Antibody Fv variants against a bacteriophage protein

Target, a bacteriophage protein from Pseudomonadota (possibly one domain of it): MKNVMVFFNRQQVVVVRVEDGTTTILREYPNGEETHLKIRYAGVHSLTGDHIEFCVAADREITSNEIVEAANKLLK

Starting Fv: VH: EVQLVQSGAEVKKPGSSVKVSCKASGYTLNNYWMHWVRQAPGQGLEWIGEILPYSSHTNYNQKFKDRATLTVDKSTSTAYMELSSLRSEDTAVYYCARTLDGTSYYEALAIWGQGTLVTVSS VL: DIQMTQSPSSVSASVGDRVTITCKASQGVINELAWYQQKPGKSPKLLIYAAHYRPSGVPSRFSDSGSGTDFTLTISSLQPEDFATYFCQQEGFLTSTFGGGTKVEIK

The predicted pose of the binder on its target:
Amino acid sequence: MKNVMVFFNRQQVVVVRVEDGTTTILREYPNGEETHLKIRYAGVHSLTGDHIEFCVAADREITSNEIVEAANKLLK
Amino acid sequence: EVQLVQSGAEVKKPGSSVKVSCKASGYTLNNYWMHWVRQAPGQGLEWIGEILPYSSHTNYNQKFKDRATLTVDKSTSTAYMELSSLRSEDTAVYYCARTLDGTSYYEALAIWGQGTLVTVSS
Amino acid sequence: DIQMTQSPSSVSASVGDRVTITCKASQGVINELAWYQQKPGKSPKLLIYAAHYRPSGVPSRFSDSGSGTDFTLTISSLQPEDFATYFCQQEGFLTSTFGGGTKVEIK
Repeated sequence: MKNVMVFFNRQQVVVVRVEDGTTTILREYPNGEETHLKIRYAGVHSLTGDHIEFCVAADREITSNEIVEAANKLLK
Repeated sequence: EVQLVQSGAEVKKPGSSVKVSCKASGYTLNNYWMHWVRQAPGQGLEWIGEILPYSSHTNYNQKFKDRATLTVDKSTSTAYMELSSLRSEDTAVYYCARTLDGTSYYEALAIWGQGTLVTVSS
Repeated sequence: DIQMTQSPSSVSASVGDRVTITCKASQGVINELAWYQQKPGKSPKLLIYAAHYRPSGVPSRFSDSGSGTDFTLTISSLQPEDFATYFCQQEGFLTSTFGGGTKVEIK
């Protein structure tokens, strides 16, 4: 099982638990359109220089700051 | 051995369409995103789009969204790229490419087809 | 969309030289770049991705570095078989972008 931070439709970021080997997360927009959000590793460097990776799925480009802020709030 | 074998070279007239095939072997197609990339003569690489065969979900470079169509026939393990309303600037080698493995969240393209030259001339 | 500016467009170097190729992104990217080698008439070949992973068989003389917007590929000691064109690739959540390429010519 893996925790994936999901950035979808500019809504509040949520964490979804998925089985290992899952490649996409299905989401539906309010108008009924479906999309498969590709799960990606998103790597950032901490202030101490440590490389930290998160599983992320998004319907837009996400900045490093957005990823770190979400991770601190949702994943510790 | 994992291989991607593409259809042969094509010569097309402006305004027509081309459909390039990419037959996959040595792996199960379903869970690997298939990418399409082109290279005009003497130029760099240009990403066209990608398709997930399991769901047929696609992402396109906005430049091609209105003219490119990516499909997969799972029964033949073959991906297709169709480009419509061809122009002379569409003359290029077209590649299919797959990621290193089907569960990798890194999208690096480790397996490439041999390329298909499409020439658009009047 | 993120634009990738790759430089130089070409370089002439001798066997044994250190060659450095750069890619600059128009905005910060979340991962490191992938790097590809392409010889004339051939398909591209993956050299390095995820900063430090290299596929089996890629010589250790190829290394990469960088983060955010500025990235480099280094060939520490150029060999005759390294004559090729090199490309960087940025992979976003929805789209992908290649750099314009760098042609490395021997001498």

The site centred on the target's Lys38 to Gly43 stretch, mostly strand, with neighbouring strands and loops. VH Glu50 and VH Glu107 formed salt bridges with Lys38, VH Tyr105 lay against Ile39, Arg40 and Tyr41, and VL Phe93 sat between Arg40 and a nonpolar patch. Antibody residues are marked VH or VL, unmarked residues are the target's, and numbering is sequential along each chain. All structures and binding effects, however plausible, were computed rather than measured.

Trial 1. VL p.Glu32His had a neutral predicted effect, so the start remained the parent sequence, the running best on which each trial was built. The CDR-L1 glutamate had only grazed His45. Histidine rested against Arg40 and hydrogen-bonded to it and to the Tyr41 backbone. Elsewhere, VL Phe93 gained packing with Glu61 while VH His57 left His36, so gains and losses may have cancelled.

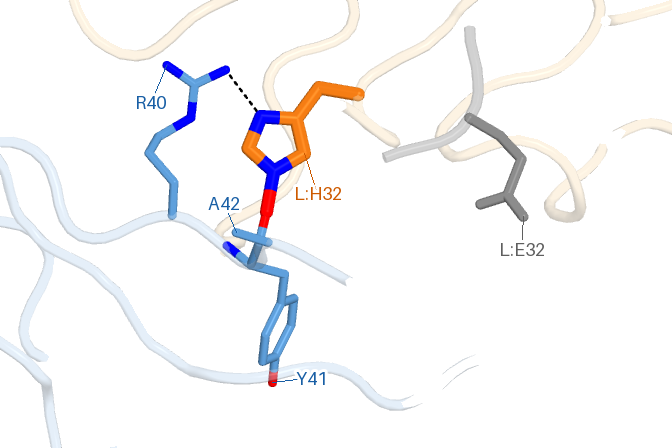
VL p.Glu32His, with the earlier binder overlaid on the new pose, the old side chain gray, the new one orange, and target Arg40, Tyr41 and Ala42 blue. Dashes in these pictures mark polar contacts in a single prediction; the discussion ignores those that don't recur across predictions.

Trial 2. VH p.Gly102Leu, VH p.Tyr105Phe and VL p.Gly92Asp together had a strongly negative predicted effect. The variant could not be placed reliably on the target. Phenylalanine lacks the hydroxyl that VH Tyr105 had offered to the Thr22 backbone. The other mutations added bulk where VH Gly102 had skimmed Thr23 and the VL Gly92 backbone had bonded to Arg40. Any of them could have been responsible.

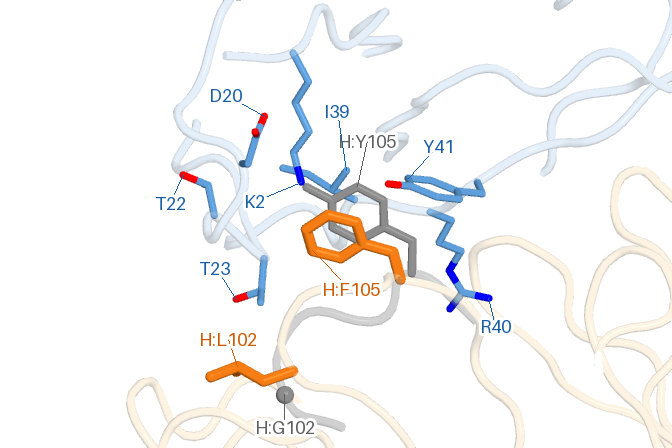
VH p.Tyr105Phe and VH p.Gly102Leu, with target residues including Thr22, Thr23 and Tyr41.

Trial 3. For VH p.Tyr105Gln, VL p.Ile30Ser and VL p.Glu91Tyr, the predicted effect was strongly negative. No dependable complex emerged. The mutations removed the aromatic ring of VH Tyr105, shrank the side chain covering Ala42 and Ile67, and enlarged a residue whose backbone had bonded to Arg40. This trial alone could not separate their costs.

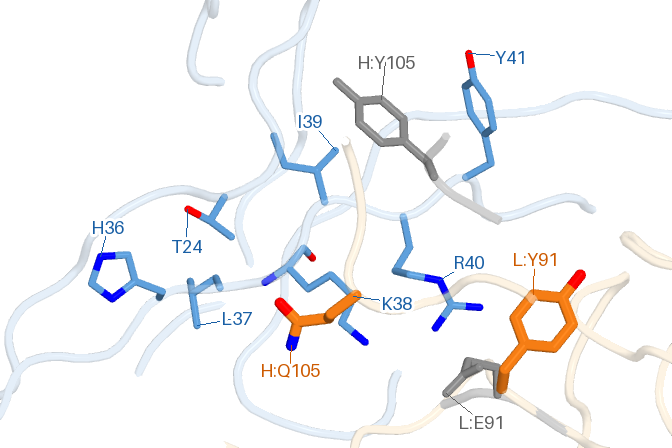
VH p.Tyr105Gln and VL p.Glu91Tyr overlaid on the earlier pose, with target Thr24 and His36 through Tyr41.

Trial 4. VH p.Gly102Pro gave a positive predicted effect and entered the parent sequence. Proline settled against Thr23, which glycine had hardly reached, although the VH Tyr105 backbone lost its hydrogen bond to Arg40. The ring probably supplied a small packing surface and may also have steadied CDR-H3.

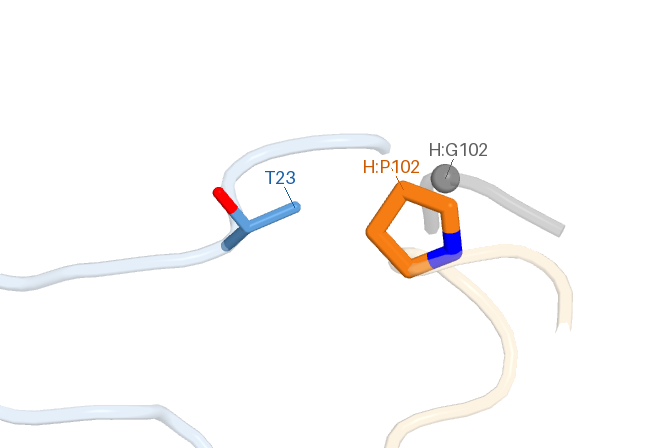
VH p.Gly102Pro beside target Thr23.

Trial 5. The predicted effect of VH p.Tyr105Ile was strongly negative. Tyrosine had contacted Lys2, Ile39, Arg40, Tyr41 and Cys55, with hydrogen bonds to Lys2 and the Thr22 backbone and a main-chain bond to Tyr41. With isoleucine, the binding geometry was uncertain. A short, branched hydrocarbon presumably could neither span this surface nor serve its polar groups.

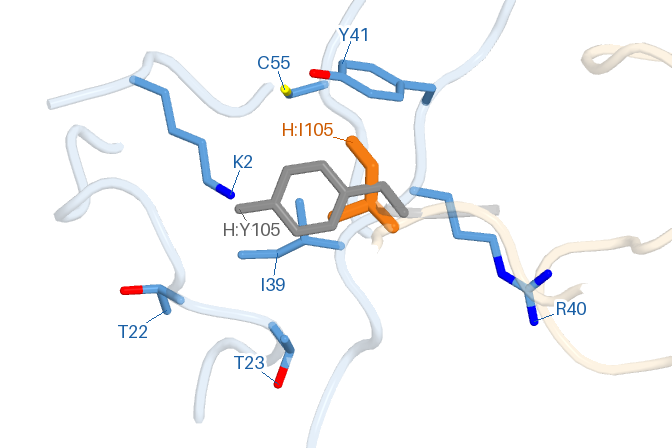
VH p.Tyr105Ile among target residues including Lys2, Thr22, Tyr41 and Cys55.

Trial 6. VL p.Phe93Glu produced a large negative predicted effect. The CDR-L3 phenylalanine had nestled against Arg40, Val56, Ala58 and Ile62, and the variant had no trustworthy placement. Although Arg40 might seem an attractive partner for glutamate, burying a charge among the nonpolar residues was probably costly, as was losing the ring.

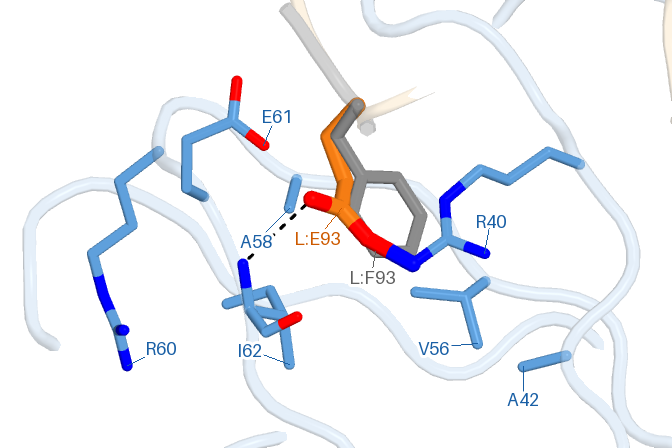
VL p.Phe93Glu with target residues including Arg40, Val56, Ala58 and Ile62.

Trial 7. On its own, VH p.Tyr105Gln had a negative predicted effect. Of tyrosine's contacts, glutamine kept only the packing against Tyr41. VH Ser55 also parted from His36, and VL Ser67 from His45. Glutamine fared less badly than isoleucine, perhaps because a flexible polar chain was easier to accommodate, but it did not replace the ring.

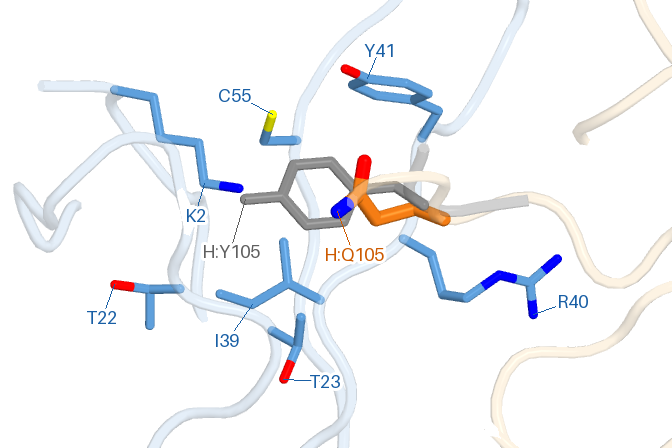
VH p.Tyr105Gln with target residues including Lys2, Ile39, Arg40 and Tyr41.

Trial 8. Combining VL p.Glu32Leu, VL p.Phe93Arg and VL p.Leu94Trp made the predicted effect strongly negative. No reliable arrangement was found. Arginine would have brought positive charge to the nonpolar patch beside Arg40, and tryptophan more bulk where VL Leu94 had met Asp59 and Arg60. Trial 6 suggested that losing the phenylalanine could suffice, but no mutation was isolated here.

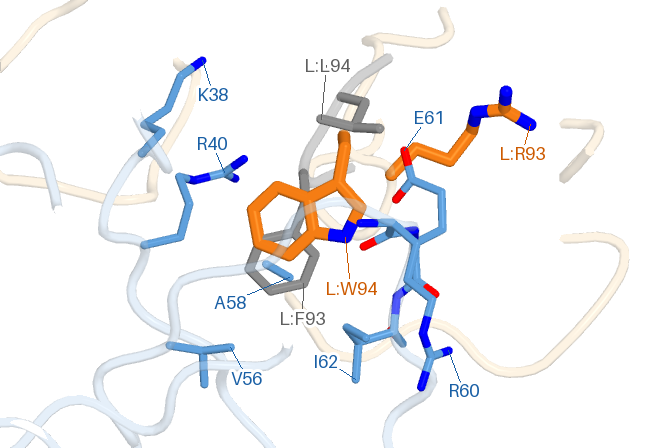
VL p.Phe93Arg and VL p.Leu94Trp overlaid on the earlier pose, with target residues including Arg40, Val56, Arg60 and Ile62.

Trial 9. With VL p.Asn31Lys, the predicted effect was strongly negative. Asparagine had hydrogen-bonded to the backbones of Tyr41 and Gly43, whereas the lysine variant could not be positioned with confidence. Main-chain partners demand precise spacing, which a compact amide probably met better than a long, charged chain.

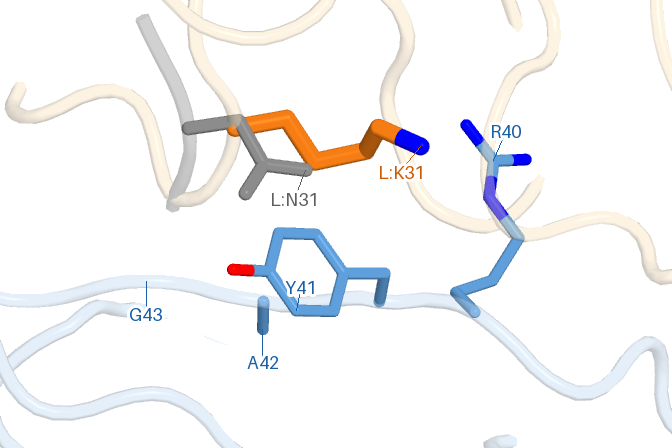
VL p.Asn31Lys beside target Arg40 through Gly43.

Trial 10. VL p.Glu91Tyr, now alone, had a large negative predicted effect. It yielded no credible complex. The glutamate had bonded to Arg40 through its backbone, which tyrosine also has, so the contacts did not explain the result. The ring may have disturbed the shape of CDR-L3.

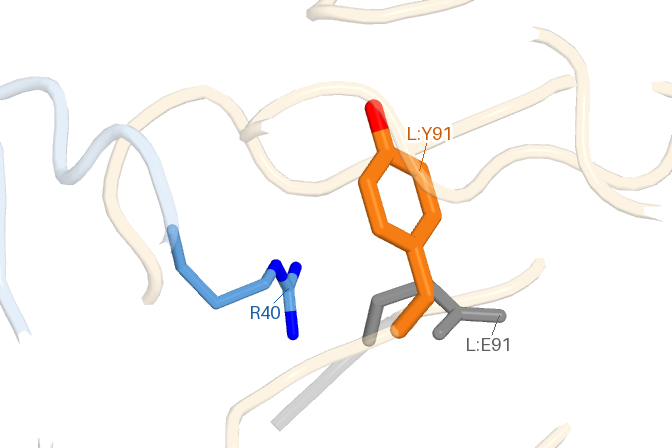
VL p.Glu91Tyr overlaid on the earlier pose, beside target Arg40.

Trial 11. VH p.Glu107His had a strongly positive predicted effect and joined VH Pro102 in the parent sequence. Histidine gave up glutamate's salt bridge to Lys38 but stayed against that residue and hydrogen-bonded to the Ile39 backbone. Since VH Glu50 already paired with Lys38, a backbone bond may have been worth more than a second acid. Elsewhere, VH His57 gained a hydrogen bond to Thr35, VL Asn31 traded its Tyr41 bond for packing against Gly43, and VL Glu32 came near the like charge of Glu53.

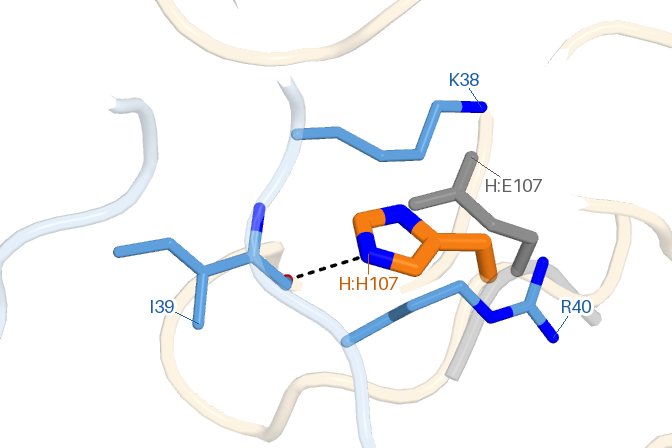
VH p.Glu107His with target Lys38, Ile39 and Arg40.

Trial 12. VH p.Ser55Ala, VL p.Glu32Asn and VL p.Tyr53Arg had a positive predicted effect, and all were carried into the parent sequence. VH Ala55 lay against His36 as serine had. At VL position 32, asparagine gave up a salt bridge that glutamate had by then formed with Arg40, but removed the like charge near Glu53 and bonded to the Tyr41 and Gly43 backbones. VL Arg53 formed a salt bridge with Glu53, where tyrosine had lacked a consistent partner. Among other shifts, VL Ile30 lost its main-chain bond to Gly43. Better charge matching around Glu53 was a plausible explanation, though no single mutation could be credited.

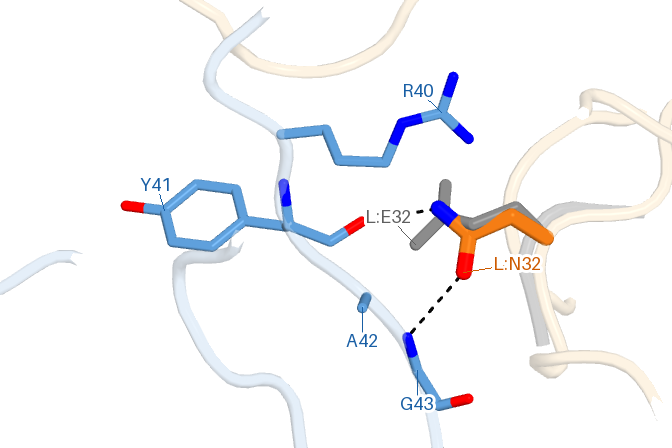
VL p.Glu32Asn beside target Arg40 through Gly43.

Trial 13. The joint predicted effect of VH p.Glu50Tyr, VH p.Tyr105Lys and VL p.Ile30Thr was strongly negative. VH Tyr50 touched Lys38 but could not retain the salt bridge. VH Lys105 held only Tyr41, losing Lys2, Ile39, Arg40 and the bonds to the Gly21 and Thr22 backbones. VL Thr30 kept Ala42 and added a hydrogen bond to Arg40, while CDR-H2 lost contacts with Thr35 and His36. The VH losses seemed the likelier causes, but were not isolated.

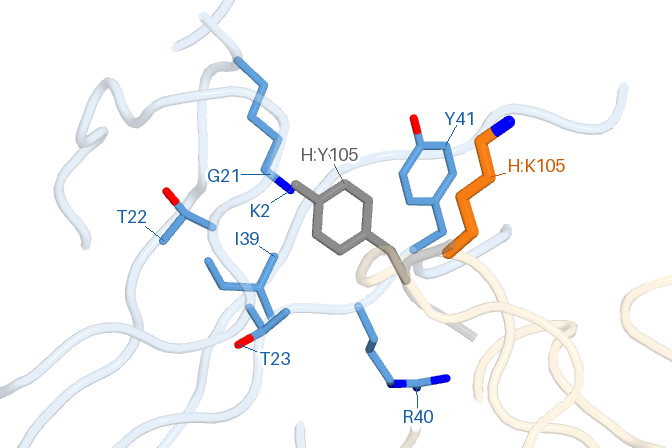
VH p.Tyr105Lys with target residues including Lys2, Gly21, Thr22 and Tyr41.

Trial 14. For VH p.Pro102Leu, the predicted effect was negative. Leucine still reached Thr23, but the adjacent VH Thr103 came away from Gly21. This suggested that proline's value lay partly in shaping the loop, beyond simply touching Thr23.

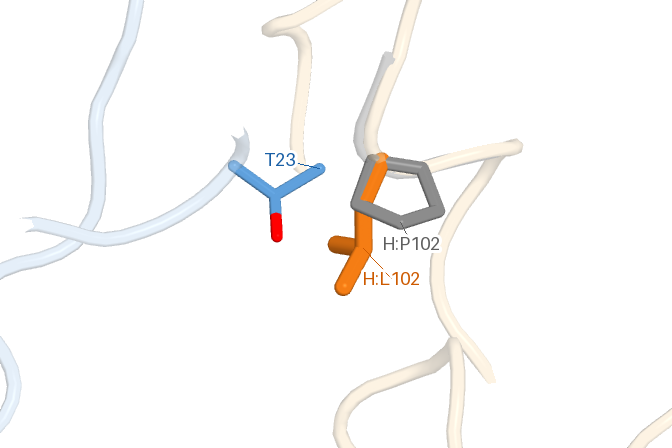
VH p.Pro102Leu beside target Thr23.

Trial 15. VL p.Asn32Arg brought a large negative predicted effect. Asparagine's bonds to the Tyr41 and Gly43 backbones disappeared, and arginine found no lasting contact. VH Tyr105 gained some packing but lost its bond to Gly21, and VH Tyr106 no longer leaned on Glu53. Arginine was probably too long for this position, and the charge of nearby Arg40 may have repelled it.

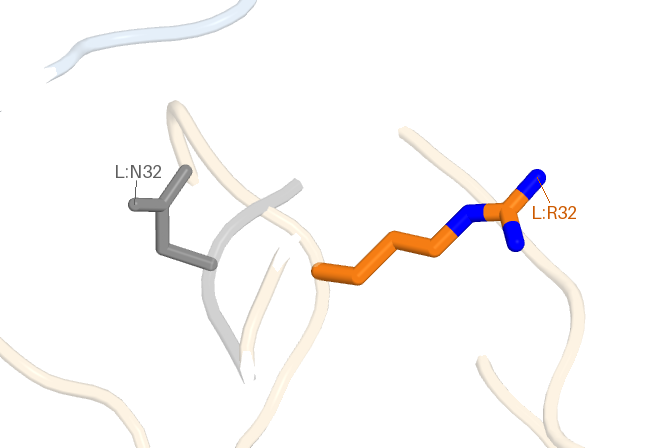
VL p.Asn32Arg, with the earlier binder overlaid on the new pose and no target residue near enough to draw.

The best design overall was the trial 12 variant, carrying VH p.Ser55Ala, VH p.Gly102Pro, VH p.Glu107His, VL p.Glu32Asn and VL p.Tyr53Arg. Relative to the start, the predicted effect was strongly positive, and the interface was modelled with confidence.

Final Fv: VH: EVQLVQSGAEVKKPGSSVKVSCKASGYTLNNYWMHWVRQAPGQGLEWIGEILPYASHTNYNQKFKDRATLTVDKSTSTAYMELSSLRSEDTAVYYCARTLDPTSYYHALAIWGQGTLVTVSS VL: DIQMTQSPSSVSASVGDRVTITCKASQGVINNLAWYQQKPGKSPKLLIYAAHRRPSGVPSRFSDSGSGTDFTLTISSLQPEDFATYFCQQEGFLTSTFGGGTKVEIK

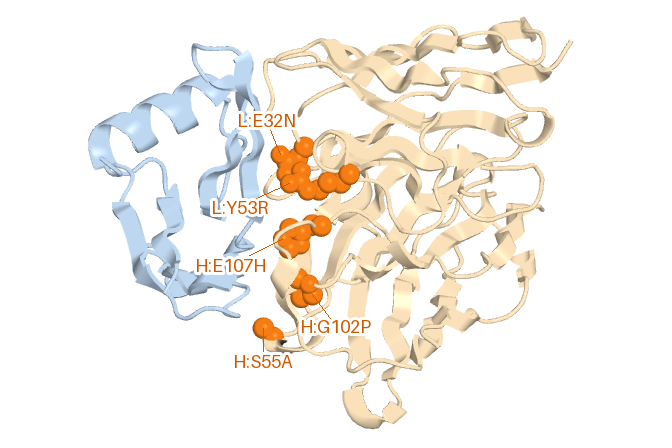
The whole final complex, with the target pale blue, the Fv pale orange and side chains that differ from the start as orange spheres.

The predictions favored an interface carried by two aromatic residues: VH Tyr105, with its ring against Ile39 to Tyr41 and its hydroxyl toward the Gly21 and Thr22 backbones, and VL Phe93 on Val56, Ala58 and Ile62. Around them, they favored compact polar side chains that bonded to the target's backbone, as VH His107, VL Asn31 and VL Asn32 did, along with proline at VH position 102. The preferred design also paired VH Glu50 with Lys38 and VL Arg53 with Glu53, although neither pairing was tested alone. The predictions argued against nonaromatic replacements for VH Tyr105, charge at VL position 93, long basic side chains at VL positions 31 and 32, and tyrosine at VL position 91.